Designing a minibinder against a MarR family regulator

The target is a MarR family DNA-binding transcriptional regulator from Fulvimarina manganoxydans.

Target sequence: MAQEQELELAFAVLKTSEAMRRFVAHAYSDVGIDFNDIRILYRLFMFDGQSQSQLATVLELDPMTMSRCASRMEGLDLVRRETAATDFRVKRLFLTAKAHGLKEMLKPRSEQVLDRVLAGISDADLEELNGCVERLCQNGATLS

Starting binder sequence: KKKKKKSSTDSKIEDFLDNFDPLKSAGKIFMDLLEAMAKFAGNSKKAKKLVKVFEKLFELLGKLAKKFEKKAK

Computed backbone of the complex, before any changes:
């Protein structure tokens, strides 16, 4: 039945997304930081010195969760917080020397995680999948 | 008023609707991390394509969720 096939596709997408998230969390479990700490670290590797509020907005973390993560990472000596000279309400996070040391360990691990996630998937496979998804989206738009 | 026992399909629809918003948010957050990791590692091309595919799939799931919510009313 078409309705059950739609539900099967929906659950397959949701299960795949959750399995990928658990795989990433497991791949970094020995570092001793949680999933949100990893997200903050990678963001700071790209853009060091972002404000705590900028990070919370980009990462879709509520202020309490962001504050807890920042305090935990500060306690682990992974970040330091600096109050902006022009606005005492602005706190910027900067990577420490310890965090930069983790960067060298995390870079090959990021490559491993990406290779495992994309294992057996070619560029042609991705193009075909994208085309199939576009057709499904187009068909859904014309069905009333 | 007697409740009719739910079919396997009706139970799956309810489960999908209950889990869609939390899993959609988690999926988007994971895809943002995957893209960031790809940029950090310097191997972003395949990861960006995968992120785009999942974004389209989550849009499709949103349309299905809307469809099923209308049927539940």
């Amino acid at each position: 039945m078409a309705q059950e096939q739609e539900l099967e596709l929906a659950f397959a997408v949701l299960k795949t997304s959750e399995a990928m998230r658990r795989f990433v969390a497991h791949a970094y479990s020995d570092v001793g930081i949680d999933f949100n700490d990893i997200r903050i670290l990678y963001r700071l590797f790209m853009f060091d010195g972002q404000s705590q509020s900028q990070l919370a907005t980009v990462l879709e973390l509520d202020p309490m969760t962001m504050s807890r993560c920042a305090s935990r990472m500060e306690g682990l000596d992974l970040v330091r917080r600096e109050t902006a000279a022009t606005d005492f309400r602005v706190k910027r996070l900067f990577l420490t020397a310890k965090a930069h040391g983790l960067k060298e360990m995390l870079k090959p691990r990021s490559e491993q995680v990406l290779d495992r996630v994309l294992a057996g998937i070619s560029d042609a496979d991705l193009e075909e999948l994208n085309g199939c998804v576009e057709r499904l989206c187009q068909n859904g738009a014309t069905l009333s | 008023k007697k409740k009719k026992k739910k079919s396997s399909t009706d139970s799956k629809i309810e489960d999908f609707l209950d889990n869609f918003d939390p899993l959609k948010s988690a999926g988007k957050i994971f895809m943002d991390l995957l893209e960031a990791m790809a940029k950090f590692a310097g191997n972003s091309k395949k990861a960006k394509k995968l992120v785009k595919v999942f974004e389209k799939l989550f849009e499709l799931l949103g349309k299905l969720a809307k469809k099923f919510e209308k049927k539940a009313k």

All structures and binding effects described here are computed, not measured.

What does M to I at position 37, in the binder's first helix, do? Predicted affinity rises, and this mutant becomes the baseline, the design on which further edits are made. Isoleucine keeps methionine's contacts with the target's Y28, Y42 and S110 and exchanges V113 for L114. A stiffer, branched side chain may fit here with less loss of freedom.

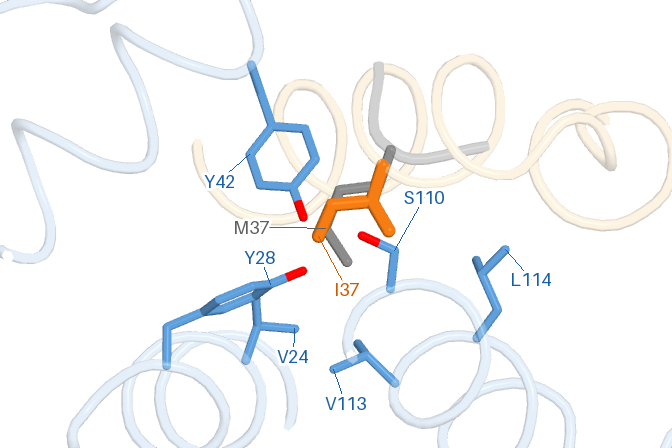
M to I at position 37, with the old side chain gray, the new one orange and target residues, including Y42, V113 and L114, blue. Only one of the repeated predictions is pictured each time, with dashes for its possible hydrogen bonds; only those that persist from model to model count as bonds in the text.

How does A to D at neighboring position 36 fare? It is computed to be favorable and is carried forward. Alanine only grazes the target's Y42 and M46, whereas aspartate forms a salt bridge with its R43. Pairing opposite charges probably accounts for the gain.

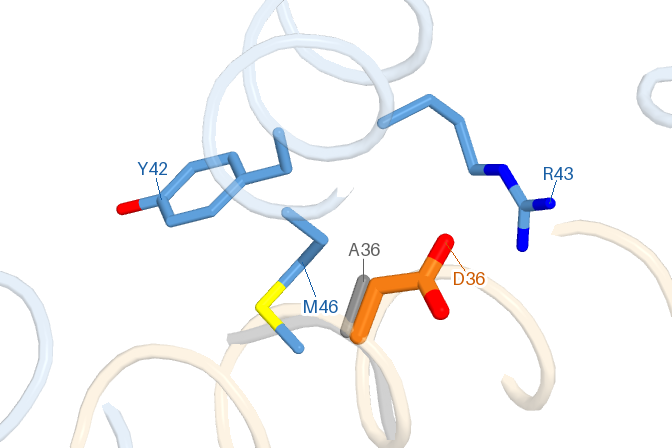
A to D at position 36, beside target residues Y42, R43 and M46.

With D36 in the binder, what follows from I to M at position 37? Predicted affinity falls, so isoleucine stays. Methionine reaches the target's Y28 and V113 but gives up L114. The same preference thus appears with either neighbor at position 36.

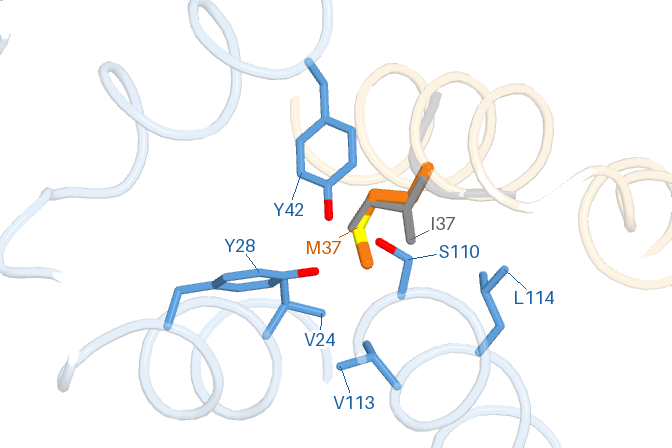
I to M at position 37, among target residues Y28, Y42, V113 and L114.

What about L to V at position 57, in the second helix? The edit is predicted to impair binding and is dropped. Leucine spans the target's V13 and V133, while valine touches only V13. Both are hydrophobic, so the shorter reach is the likely problem.

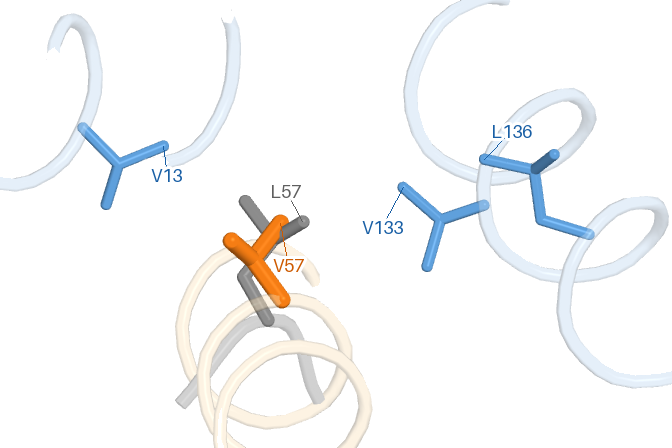
L to V at position 57, near target residues V13, V133 and L136.

What happens with F to E at position 30 and K to E at position 56, one in each helix? The pair is computed to be unfavorable, and the baseline stands. E30 hydrogen bonds to the target's S17 but loses the ring's packing against M20 and V24. E56 loses a hydrogen bond to the target's N130 and lies near its acidic E134. Either new charge could be poorly placed.

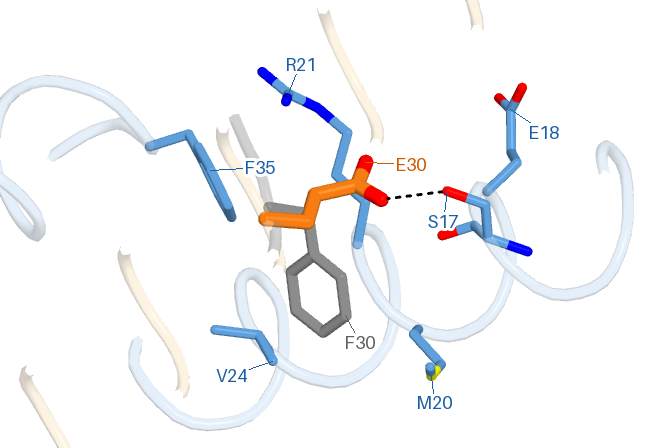
F to E at position 30, with target residues S17, M20, R21 and V24.

How does the first helix take A to D at position 38? Predicted affinity falls, and alanine is retained. Both side chains rest against the target's L114, a nonpolar partner that probably cannot repay aspartate for shedding water.

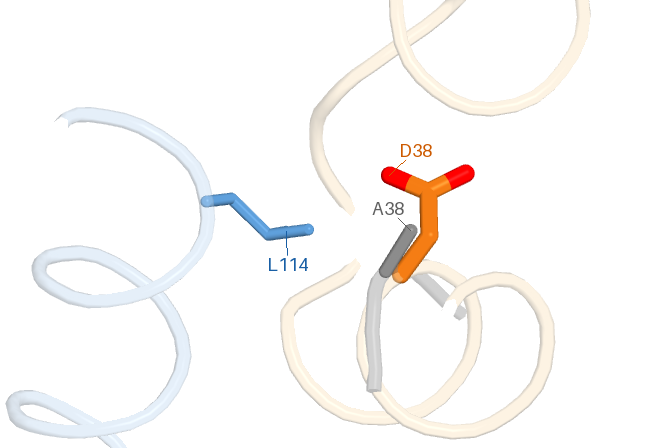
A to D at position 38, next to target residue L114.

What is the effect of F to L at position 20, also in the first helix? Predicted affinity falls sharply, so phenylalanine stays. Its ring only brushes the target's L14, and leucine makes no lasting contact with the target. These contacts do not explain so large a loss.

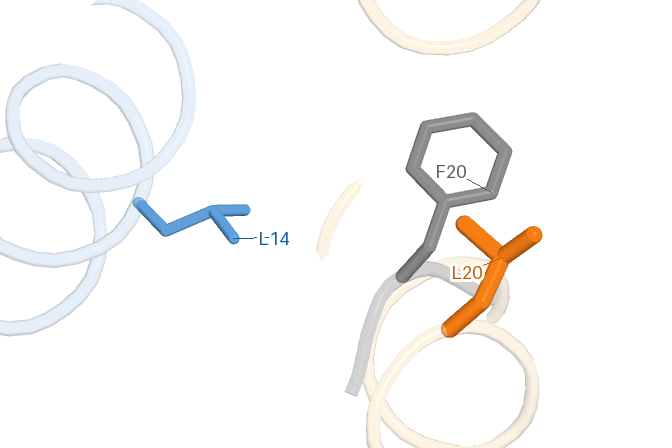
F to L at position 20, near target residue L14.

What if a mutant combines K to P at position 12, F to I at position 16, L to M at position 64 and F to Y at position 68? The set is predicted to impair binding, and none is kept. In the first helix, P12 touches the target's E8 but loses lysine's salt bridge to E4, while I16 keeps the same partners. In the second, M64 and Y68 keep theirs, and Y68 adds a hydrogen bond to the target's Q3. Proline may also disturb the helix, but no single edit can be blamed.

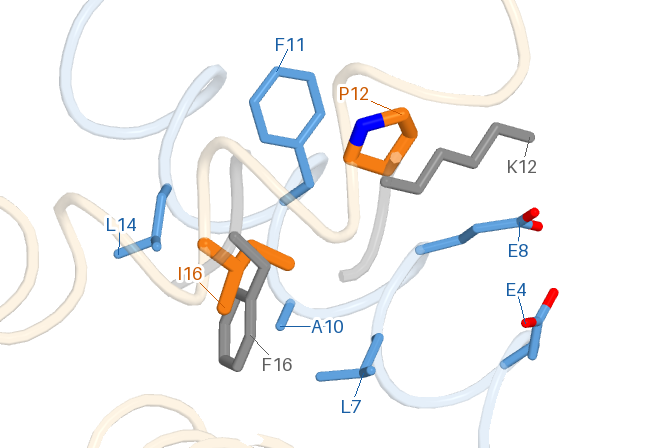
K to P at position 12 and F to I at position 16, with target residues E4, L7, E8 and F11.

What does K to R at position 12 do alone? It is predicted to improve binding and joins the baseline. Arginine preserves the salt bridge to the target's E4 and also lies against L7 and F11, so its broad charged group may supply useful packing. Elsewhere, binder D32 gains a salt bridge to target R39, while binder D36 loses its bridge to R43.

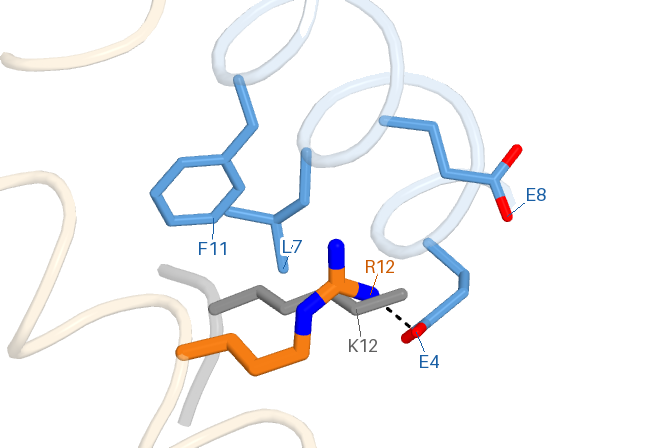
K to R at position 12, with target residues E4, L7, E8 and F11.

How does F to M at position 54, in the second helix, compare? Predicted affinity is about the same, and the baseline is unchanged. Phenylalanine touches the target's V13, T16, S17 and M20, and methionine keeps only S17. The contacts leave this tolerance unexplained.

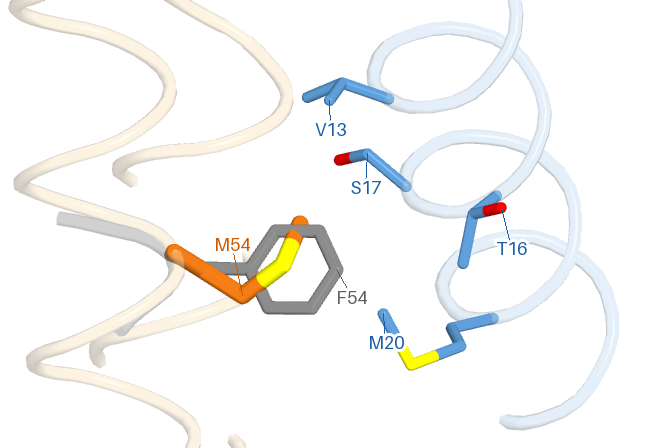
F to M at position 54, facing target residues V13, T16, S17 and M20.

One turn away, what comes of L to I at position 50? It is computed to be strongly unfavorable and is discarded. Isoleucine keeps the target's L118 but loses L126, and the binder's D32 and D36 both lose salt bridges to target R39. Branching nearer the backbone may alter how the whole binder sits.

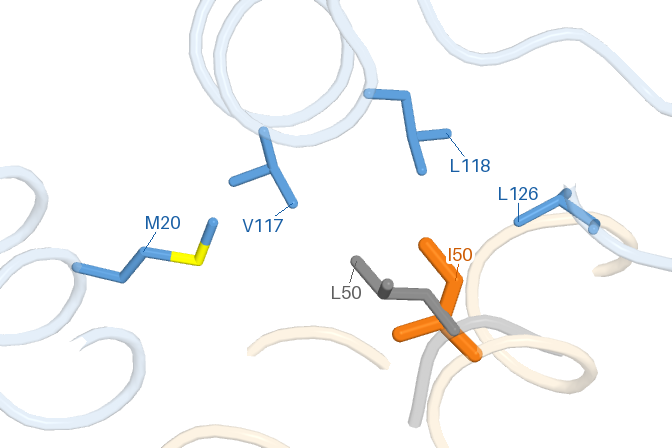
L to I at position 50, near target residues V117, L118 and L126.

What results from T to S at position 9 with K to T at position 56? Predicted binding hardly changes, and neither edit is adopted. Serine, early in the first helix, loses a hydrogen bond to the target's E4. T56 trades a hydrogen bond to target N130 and a salt bridge to E134 for packing against V133. Those polar links seem dispensable or compensated.

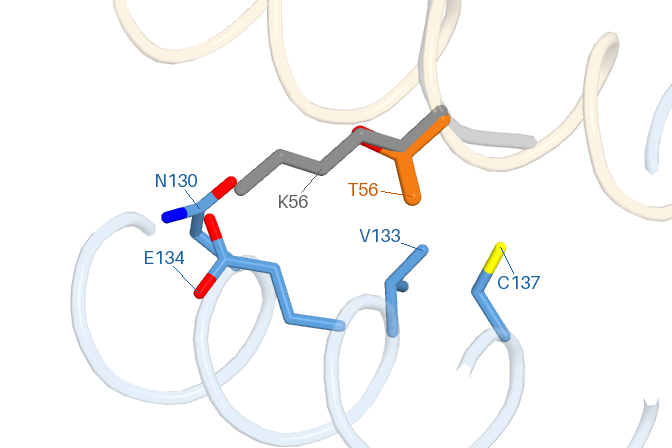
K to T at position 56, with target residues N130, V133 and E134.

And K to H at position 56 by itself? It is computed to be roughly neutral, so lysine remains. Like threonine, histidine rests against the target's V133 and E134 without lysine's polar bonds, suggesting that this position has more than one workable chemistry.

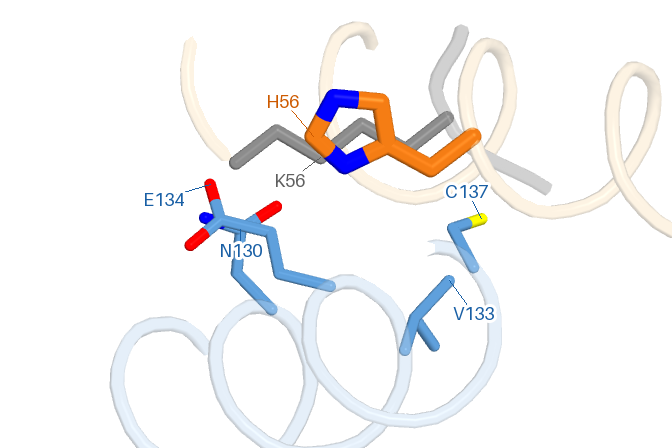
K to H at position 56, with target residues N130, V133 and E134.

What do T to L at position 9 and F to L at position 30 do together? Predicted affinity rises, and both enter the baseline. L9 lies against the target's Q3 and E4 without threonine's hydrogen bond. L30 keeps the ring's target partners M20, R21, V24 and F35, so a nonpolar side chain there apparently need not be aromatic. Which edit brings the gain is unresolved.

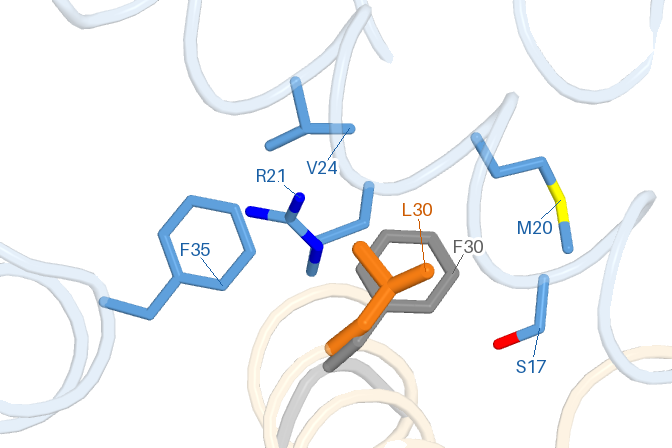
F to L at position 30, among target residues M20, R21, V24 and F35.

How does a mutant with I to Y at position 29 and L to Y at position 50 fare? It is predicted to impair binding and is set aside. Y29 leaves the target's F35 for R39 and a hydrogen bond to E60, and Y50 adds the target's M20 and V117 to its partners. However, binder D36 loses its salt bridge to target R39, and binder I37 loses target Y28. The larger rings may make their contacts at the expense of others.

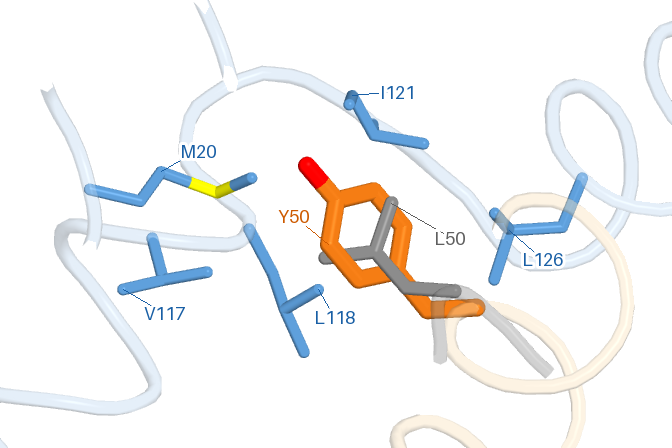
L to Y at position 50, with target residues M20, V117, L118 and L126.

What follows from L to Q at position 23, midway along the first helix? Predicted affinity falls, and leucine is kept. It packs against the target's L14 and E18, whereas glutamine finds no stable partner, plausibly because its polar amide prefers water.

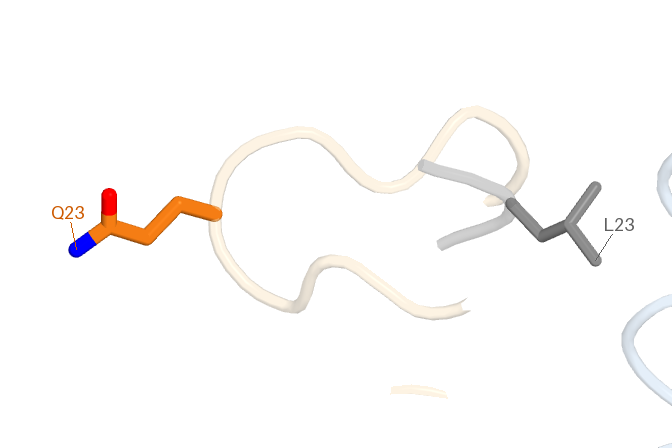
L to Q at position 23, with the old binder overlaid on the new pose and no target residue near enough to draw.

What does D to E at position 36 change? Predicted affinity holds about level, and aspartate stays. The longer glutamate still touches the target's R39 but no longer forms a salt bridge with it, so that particular pairing appears not to be essential.

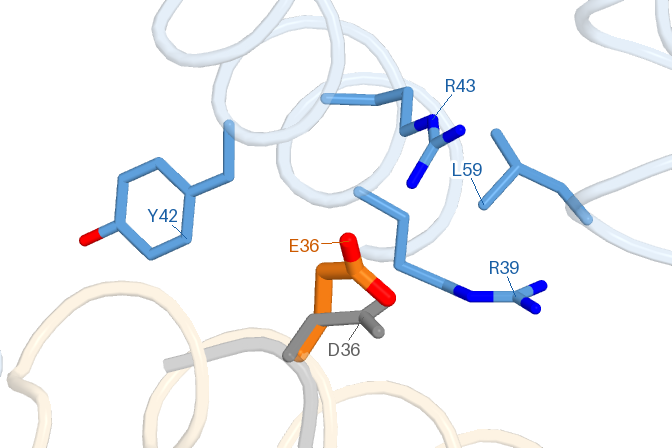
D to E at position 36, near target residues R39, Y42 and R43.

What is the outcome of D to K at position 15, A to R at position 26, L to Y at position 60 and F to Y at position 68? The combination is computed to be favorable, and all are kept. In the first helix, K15 stays against the target's F11. R26 reaches target E18 and R21, which alanine scarcely meets, making a salt bridge with E18 and a backbone hydrogen bond with R21, despite the latter's like charge. In the second helix, Y60 keeps target L136 but loses C137, and Y68 adds a hydrogen bond to target E6. The new polar links may help, though their separate effects are unknown.

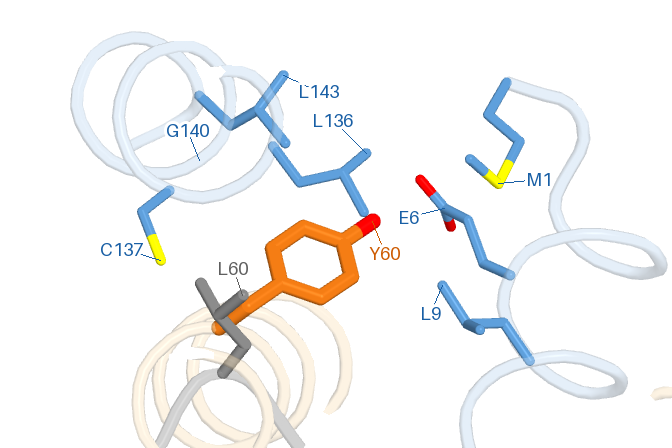
L to Y at position 60, with target residues including L136, C137 and G140.

This last mutant is the best design overall, with predicted binding far better than that of the starting binder.

Final binder sequence: KKKKKKSSLDSRIEKFLDNFDPLKSRGKILMDLLEDIAKFAGNSKKAKKLVKVFEKLFEYLGKLAKKYEKKAK

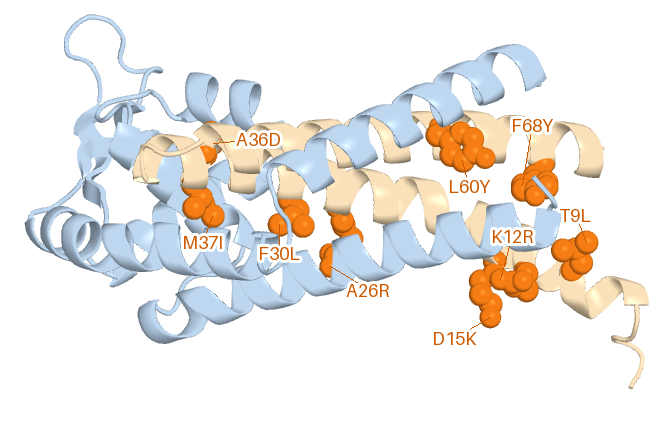
The final complex, with the target pale blue, the binder pale orange and side chains that differ from the start as orange spheres.

The predictions favor a binder that lays nonpolar side chains from both helices along this target. In the first helix, they favor phenylalanine at 20 and leucine at 23 near target L14, a hydrophobic residue at 30 against target M20 and V24, and isoleucine at 37 and alanine at 38 by target L114. In the second, they favor leucine at 50 against target L118 and L126, and leucine at 57 between target V13 and V133.

Around this core, the predictions favor arginine at 12 and an acidic residue at 36, near target R39 and R43. The binder's L9, K15, R26, L30, Y60 and Y68 are supported only in combination, while positions 54 and 56 allow some variation. The changes to avoid are polar or charged replacements at nonpolar contacts, as with glutamine at 23 or aspartate at 38, and seemingly mild swaps that shorten or reshape the side chains at 20, 50 and 57.